Interviewer: The target is a bacterial YdhG-like domain-containing protein: MADAKTKPTAASVDEYLASRATAQQLVDCHAIMAICARVTGHPPVMWGPSIVGFGSYSYRYDSGHSGTSCLTGLAVRGKELVVYLMVEDPAQMELLTRLGKHRRTAACLYLKRLADVDTAVLEQLIAASVADLQRRYPGATPA

The starting minibinder is: SKDDEDDRLFYKARRIAILIRSGKAKEKVSREELEQLAKQIEAFLAENGPDMEMLLILSEIDEFLD

Predicted starting complex, target first:
Amino acid sequence: MADAKTKPTAASVDEYLASRATAQQLVDCHAIMAICARVTGHPPVMWGPSIVGFGSYSYRYDSGHSGTSCLTGLAVRGKELVVYLMVEDPAQMELLTRLGKHRRTAACLYLKRLADVDTAVLEQLIAASVADLQRRYPGATPA
Amino acid sequence: SKDDEDDRLFYKARRIAILIRSGKAKEKVSREELEQLAKQIEAFLAENGPDMEMLLILSEIDEFLD
């Protein structure tokens, strides 16, 4: 019950962004969303109340846990924007050195504003993450 | 073992999310406990890959700590 798999919803992406983003963040979110749509070939959809996702995949980890997630996405988190992507290999780490101002964790890239980063490098990071996921989880059908 | 550790992490994460949503987290959970849970969720994501439930719970913890 409480481990119900989060799935895309019919909630409005535009309403979410309007409710959370400053005017500058809204411009940045649309630019990032255009990148995500181009890279994935999917439109934006809401995942839960707070994540704008593009594409989806389902998996079962070696641990036995199964899950779903978007291929990539974004969120507004106060004064930061979050871009959901994985950075796993040395080529991706090299791209991060050229990205510009950011902080990151394994699955989250945090930016204050898009003007702080090279958008071509950001697109390459998103594309590399999506390609890795599509290679590992071929097919678009959720399990 | 590892499967049991992941199950315990999901249980703890869900419990914390409930406490945050109900407004009881300030009185029942320390900042240190929340920060440690966030690190554990990040380690899970690093090892396994994205998981939407964990990403959403992580975002709730981050907003609460802000």

Designer: All structures and binding changes here are computed, and none is confirmed by measurement.

Interviewer: Suppose the first step changes binder Asp62 to Glu. What happens to binding?

Designer: Predicted binding increases, making this the parent, the design that further mutations build on. On helix 4, Asp62 only grazes target Tyr110. The longer Glu hydrogen-bonds to it and packs against both it and target Arg77, so reach probably helps.

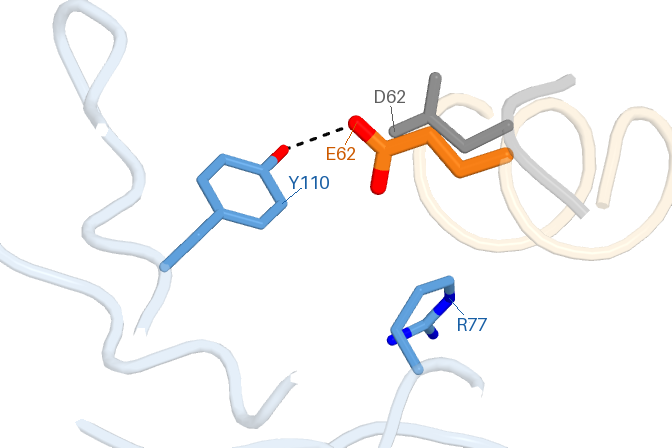
Asp62 to Glu near Arg77 and Tyr110, with the old side chain gray, the new one orange and target residues blue. Dashes in these pictures mark polar contacts in a single prediction; some don't hold up in repeat predictions, and the text doesn't count them.

Interviewer: Do Asp6 to Asn, Leu56 to Met and Glu63 to Val tighten or loosen the modelled complex?

Designer: They loosen it greatly. In the parent, Leu56 rests against target Trp47 and Ile51, and Glu63 forms a salt bridge with target Arg20. The variant cannot be placed reliably, leaving the cause unclear.

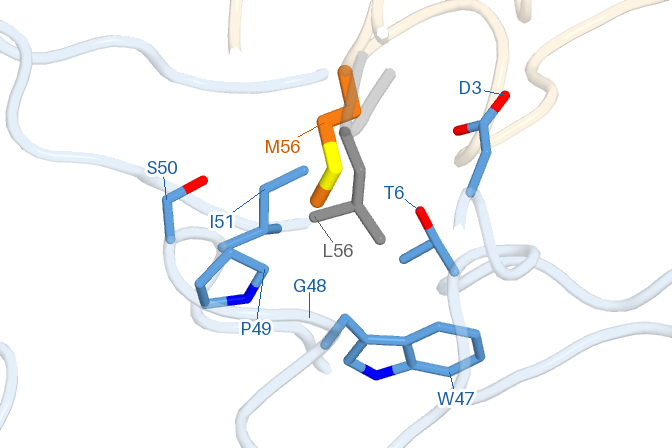
Leu56 to Met near target Trp47, Gly48 and Ile51.

Interviewer: Does a variant with Met52 to Thr, Leu58 to Ala and Glu63 to Trp gain or lose affinity?

Designer: It loses much of its predicted affinity. Met52, starting helix 4, nestles among target Trp47, Ile51, Ser69 and Cys70. Thr may be too short for that space, but there is no dependable structure to check.

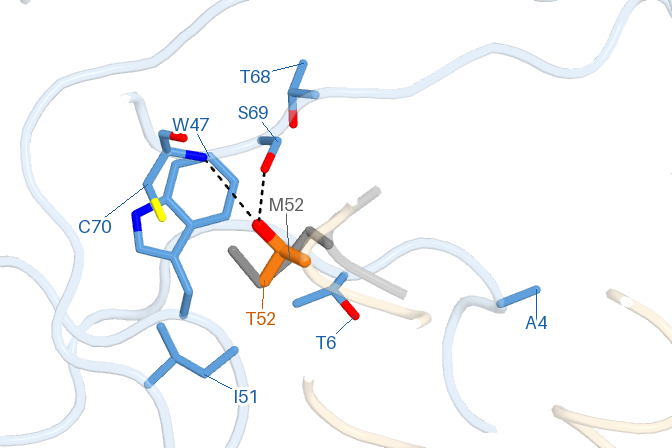
Met52 to Thr near target Trp47, Ile51 and Cys70.

Interviewer: Gain, loss or no change from Pro50 to Leu and Ser59 to Gly?

Designer: A predicted gain, and both are kept. In the loop, Leu50 retains contact with target Met86 and Leu133 and trades packing on target Tyr57 for Tyr84. Gly59 gives up hydrogen bonds to target Ser50 and Arg77. Better hydrophobic filling may outweigh that loss.

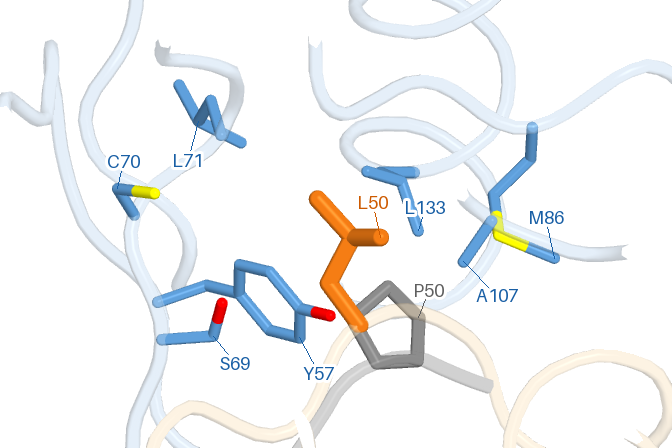
Pro50 to Leu near target Tyr57, Met86 and Leu133.

Interviewer: Are Asp3 to Tyr, Phe10 to Arg and Gly59 to Tyr neutral for binding?

Designer: No, they are predicted to be very detrimental. On helix 1, Asp3 and Phe10 meet target Ser63 and His65, respectively. Tyr59 might crowd target Arg77, though the variant's placement is too uncertain to tell.

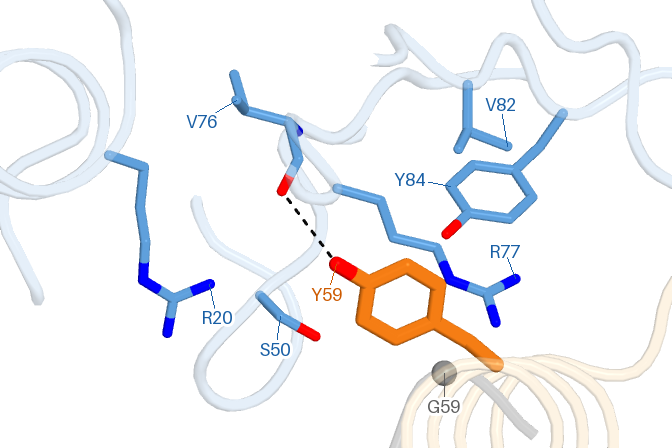
Gly59 to Tyr near target Ser50, Arg77 and Tyr84.

Interviewer: What happens with Arg14 to Asp, Asn48 to Val and Glu63 to Asp?

Designer: Predicted binding stays about level, so the parent stands. Val48 preserves packing with target Tyr61 and a backbone hydrogen bond to target Tyr137. Asp63 loses a salt bridge to target Arg77, suggesting that bridge is dispensable.

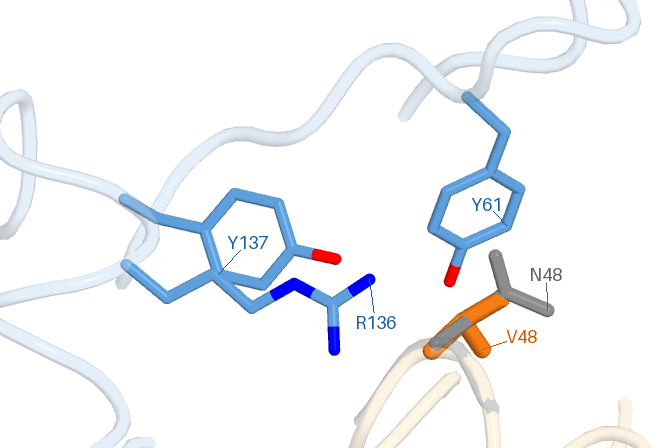
Asn48 to Val near target Tyr61, Arg136 and Tyr137.

Interviewer: Do Arg14 to Gln and Leu50 to Met tighten or loosen the complex?

Designer: They loosen it in the model. Position 14 has little contact to lose, but Met50 drops target Leu133, and nearby backbone hydrogen bonds disappear. Branched Leu may fit this hollow better.

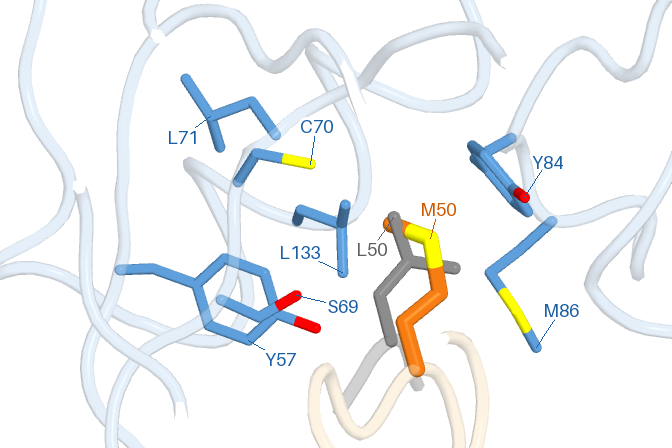
Leu50 to Met near target Tyr84, Met86 and Leu133.

Interviewer: Is affinity gained or lost with Asp7 to Phe, Phe44 to Tyr and Asp51 to Asn?

Designer: Predicted affinity is lost. Phe7 finds no partner, Tyr44 swaps packing for a hydrogen bond with target Tyr61, and Asn51 still bonds to target Tyr59. The cost may partly lie elsewhere, as binder Asp3 approaches the similarly charged target Asp62.

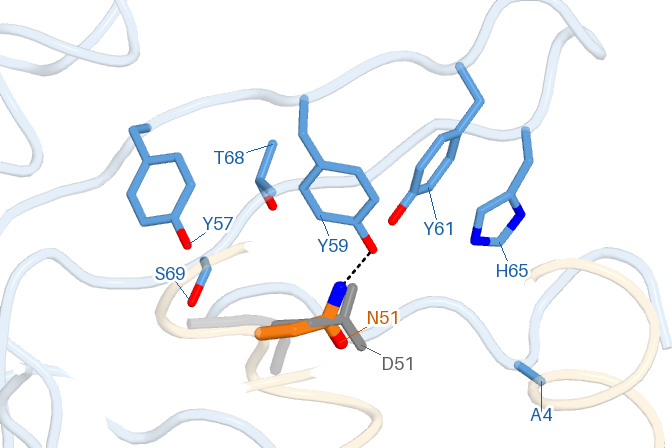
Asp51 to Asn near target Tyr59 and Tyr61.

Interviewer: Gain, loss or no change from Lys2 to Gln, Leu45 to Ile and Glu62 to Val?

Designer: A large predicted loss. Ile45 keeps target Ala107 and adds Met86, but the short, nonpolar Val62 cannot hydrogen-bond to target Tyr110 and loses touch with it. That is a plausible cause, though not isolated.

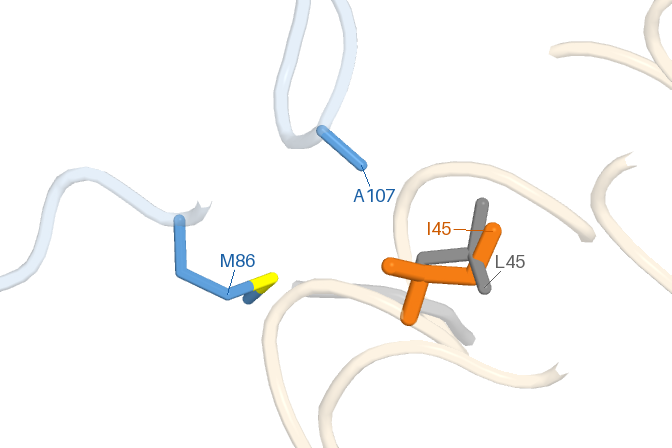
Leu45 to Ile near target Met86 and Ala107.

Interviewer: Are Asp7 to Asn, Phe10 to Tyr and Leu58 to Phe neutral?

Designer: No, they improve predicted binding and join the parent. Leu58 merely brushes target Cys108, whereas the broader Phe ring lies against it and target Thr105. Asn7 gains a hydrogen bond to target His65, which Tyr10 still contacts. Either region could contribute.

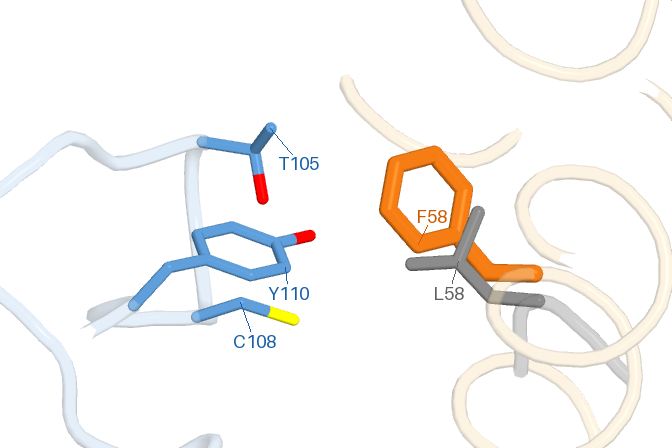
Leu58 to Phe near target Thr105, Cys108 and Tyr110.

Interviewer: Suppose Glu42 to Asn comes with Asn48 to His. What happens?

Designer: Computed binding hardly moves, and neither is kept. On helix 3, Asn42 lets go of target Thr105 but still hydrogen-bonds to the backbone of target Ala106. His48 reproduces Asn's contacts, suggesting a tolerant position.

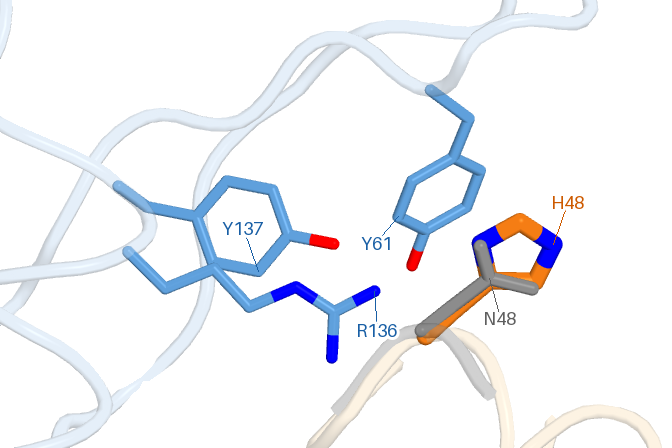
Asn48 to His near target Tyr61 and Tyr137.

Interviewer: Is the complex tighter or looser with Ala46 to Gly, Leu50 to Pro and Met52 to Ile?

Designer: Much looser, as modelled. Pro50 gives up target Tyr84 and Leu85, plus a backbone bond to target Ser69, while Ile52 loses target Cys70. Both sites seem less well filled, and Gly may also destabilize helix 3.

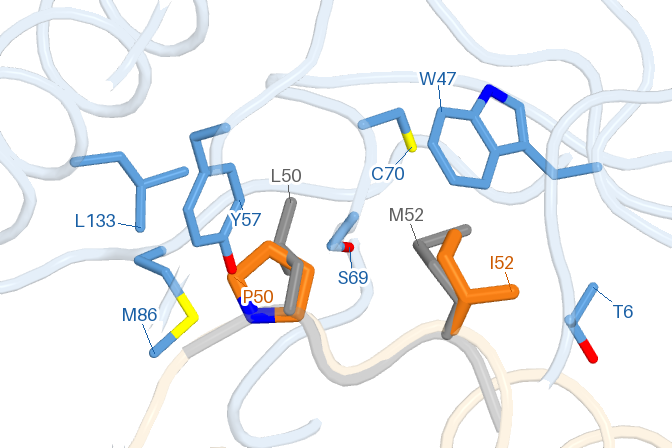
Leu50 to Pro and Met52 to Ile near target Trp47, Cys70 and Met86.

Interviewer: Do Arg21 to Phe, Ala46 to Glu and Asp51 to Pro raise or lower affinity?

Designer: They lower predicted affinity sharply. Pro51 still touches target Tyr61 but lacks Asp's hydrogen bond to it, and Glu46 brings a charge against target Ala106. Either could hurt, while Phe21 stays off the interface.

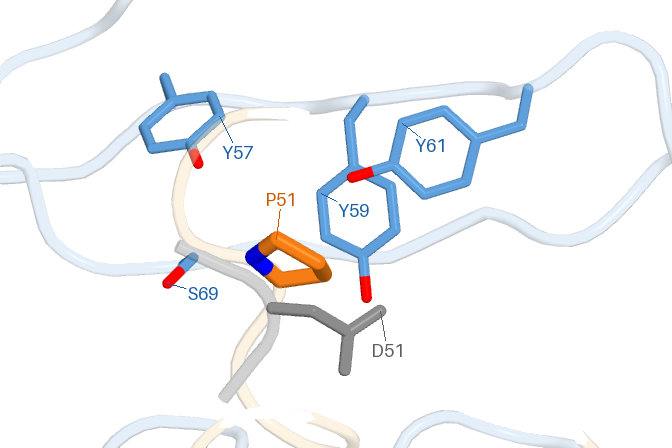
Asp51 to Pro near target Tyr59 and Tyr61.

Interviewer: Gain, loss or no change from Asp3 to Asn, Leu50 to Met and Phe58 to Ser?

Designer: A predicted loss. Met50 again misses target Leu133, and the small Ser58 leaves target Thr105 and Cys108. Asn3's new hydrogen bond to the backbone of target Ser63 apparently cannot compensate.

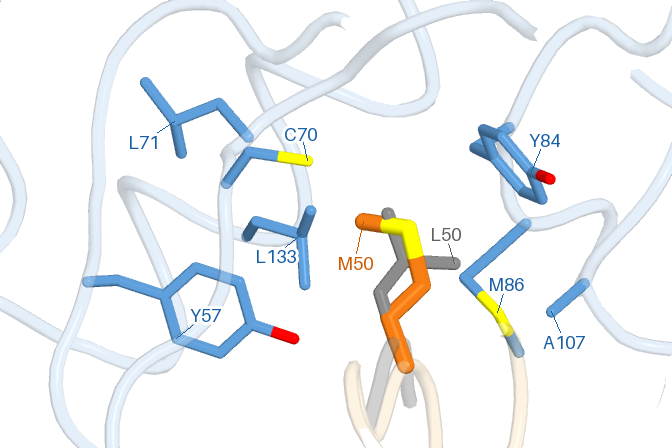
Leu50 to Met near target Leu71, Met86 and Leu133.

Interviewer: Is a step with Asp3 to Ala, Glu42 to Asn and Leu56 to Ile neutral?

Designer: No, it is predicted to be beneficial, and all three carry forward. Ala3 remains peripheral, Asn42 holds target Ala106, and Ile56 keeps target Thr6 and Ile51 while losing Pro49. These contacts don't explain the gain.

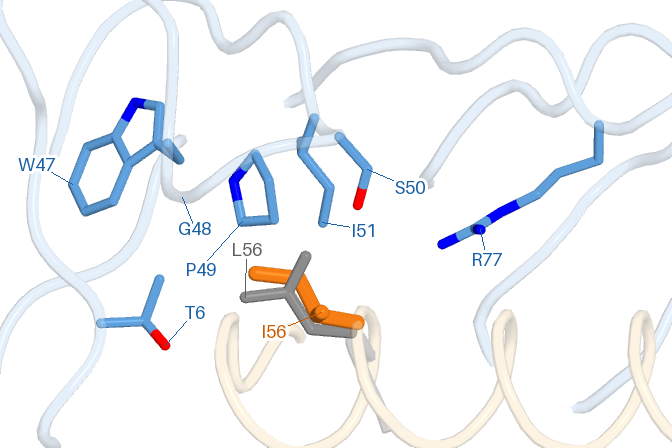
Leu56 to Ile near target Thr6, Pro49 and Ile51.

Interviewer: What happens with Tyr11 to Ala, Leu45 to Phe and Asn48 to His?

Designer: Predicted binding decreases. Position 11 is off the interface, and Phe45 and His48 keep the old partners. The harm may be indirect: binder Ile56 loses target Ile51, and binder Glu62 loses its salt bridge to target Arg103.

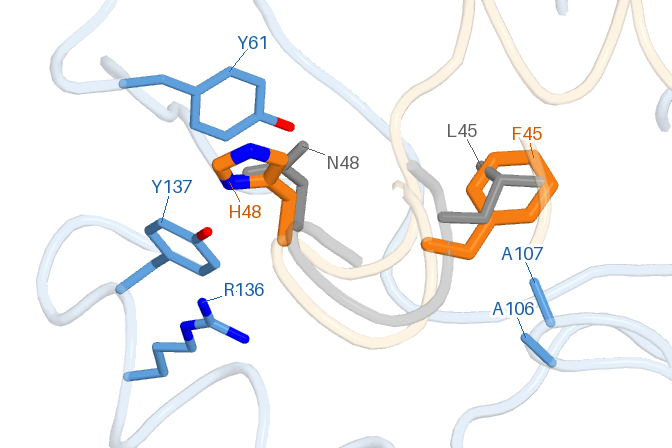
Leu45 to Phe and Asn48 to His near target Tyr61, Ala107 and Tyr137.

Interviewer: Does Leu45 to Phe alone tighten or loosen the complex?

Designer: It greatly loosens the modelled complex. Phe still meets target Ala107, but binder Leu50 loses target Tyr84, and binder Asp51 loses its hydrogen bond to target Tyr61. The bulkier ring probably disturbs how the binder sits.

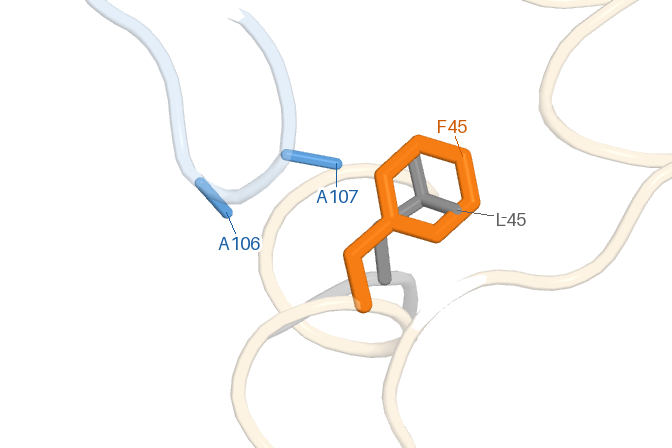
Leu45 to Phe near target Ala106 and Ala107.

Interviewer: Does the Ala46 to Ile variant gain or lose affinity?

Designer: It loses predicted affinity. Ala only skims target Ala106. Ile presses against it, and binder Asn42's hydrogen bond to that residue's backbone disappears, suggesting there is little spare room.

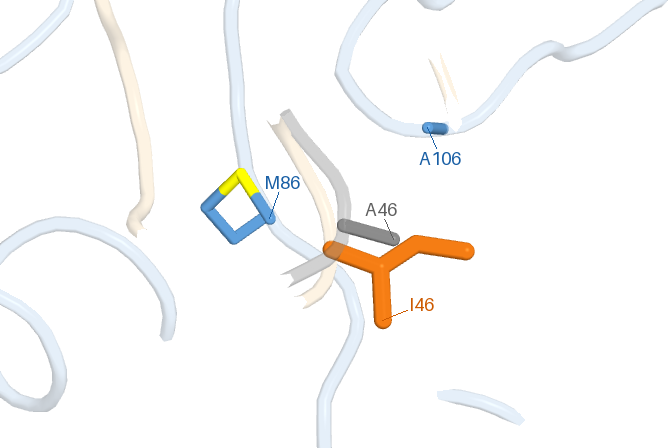
Ala46 to Ile near target Met86 and Ala106.

Interviewer: Gain, loss or no change from Asn7 to Leu, Asn48 to Val and Glu62 to Asp?

Designer: A predicted loss. Leu7 makes no lasting contact, and Val48 keeps Asn's partners. Asp62 still pairs with target Arg103, but loses target Tyr110 and sits near the negative target Glu80, again suggesting that length matters.

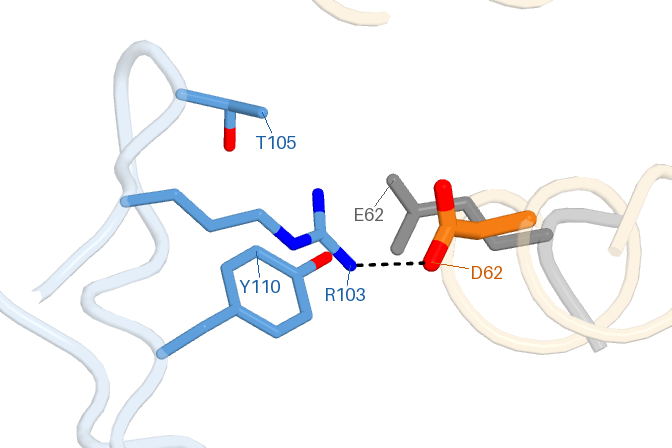
Glu62 to Asp near target Arg103, Thr105 and Tyr110.

Interviewer: Which design comes out best?

Designer: The parent carrying Asp3 to Ala, Asp7 to Asn, Phe10 to Tyr, Glu42 to Asn, Pro50 to Leu, Leu56 to Ile, Leu58 to Phe, Ser59 to Gly and Asp62 to Glu. It has a confidently modelled interface and is predicted to bind far better than the start: SKADEDNRLYYKARRIAILIRSGKAKEKVSREELEQLAKQINAFLAENGLDMEMLIIFGEIEEFLD

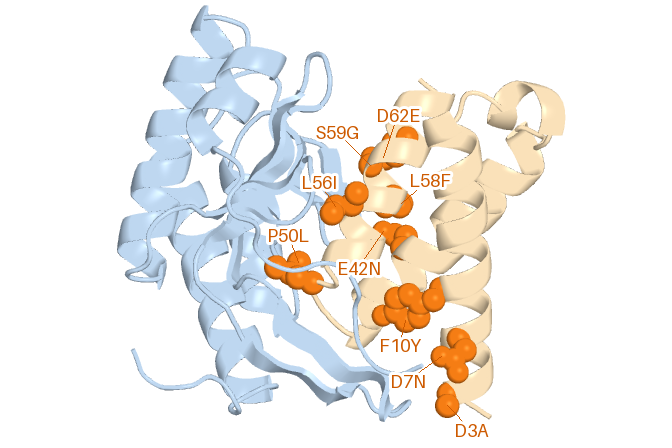
The final complex, with the target pale blue, the binder pale orange and side chains that differ from the start as orange spheres.

Interviewer: What does this target want from a binder?

Designer: The predictions favor a hydrophobic center on the loop and helix 4: Leu50 against target Tyr84, Leu85, Met86 and Leu133; Met52 against target Trp47, Ile51 and Cys70; Ile56 beside target Ile51; and Phe58 over target Thr105 and Cys108. Those preferences come from combined mutations, so individual credit is uncertain.

Around that center, they favor polar groups that reach their partners. Glu62, engaging target Tyr110 and Arg103, has the clearest support. Asp51 bonds to target Tyr61, Asn42 to target Ala106, and Tyr10 to target His65, while position 48 appears to accept Asn, Val or His.

They disfavor extra bulk on helix 3 facing target Ala106 and Ala107, where Leu45 beats Phe and Ala46 beats Ile. They also argue against shortening Glu62 and, less directly, against Met or Pro at 50 and Pro at 51.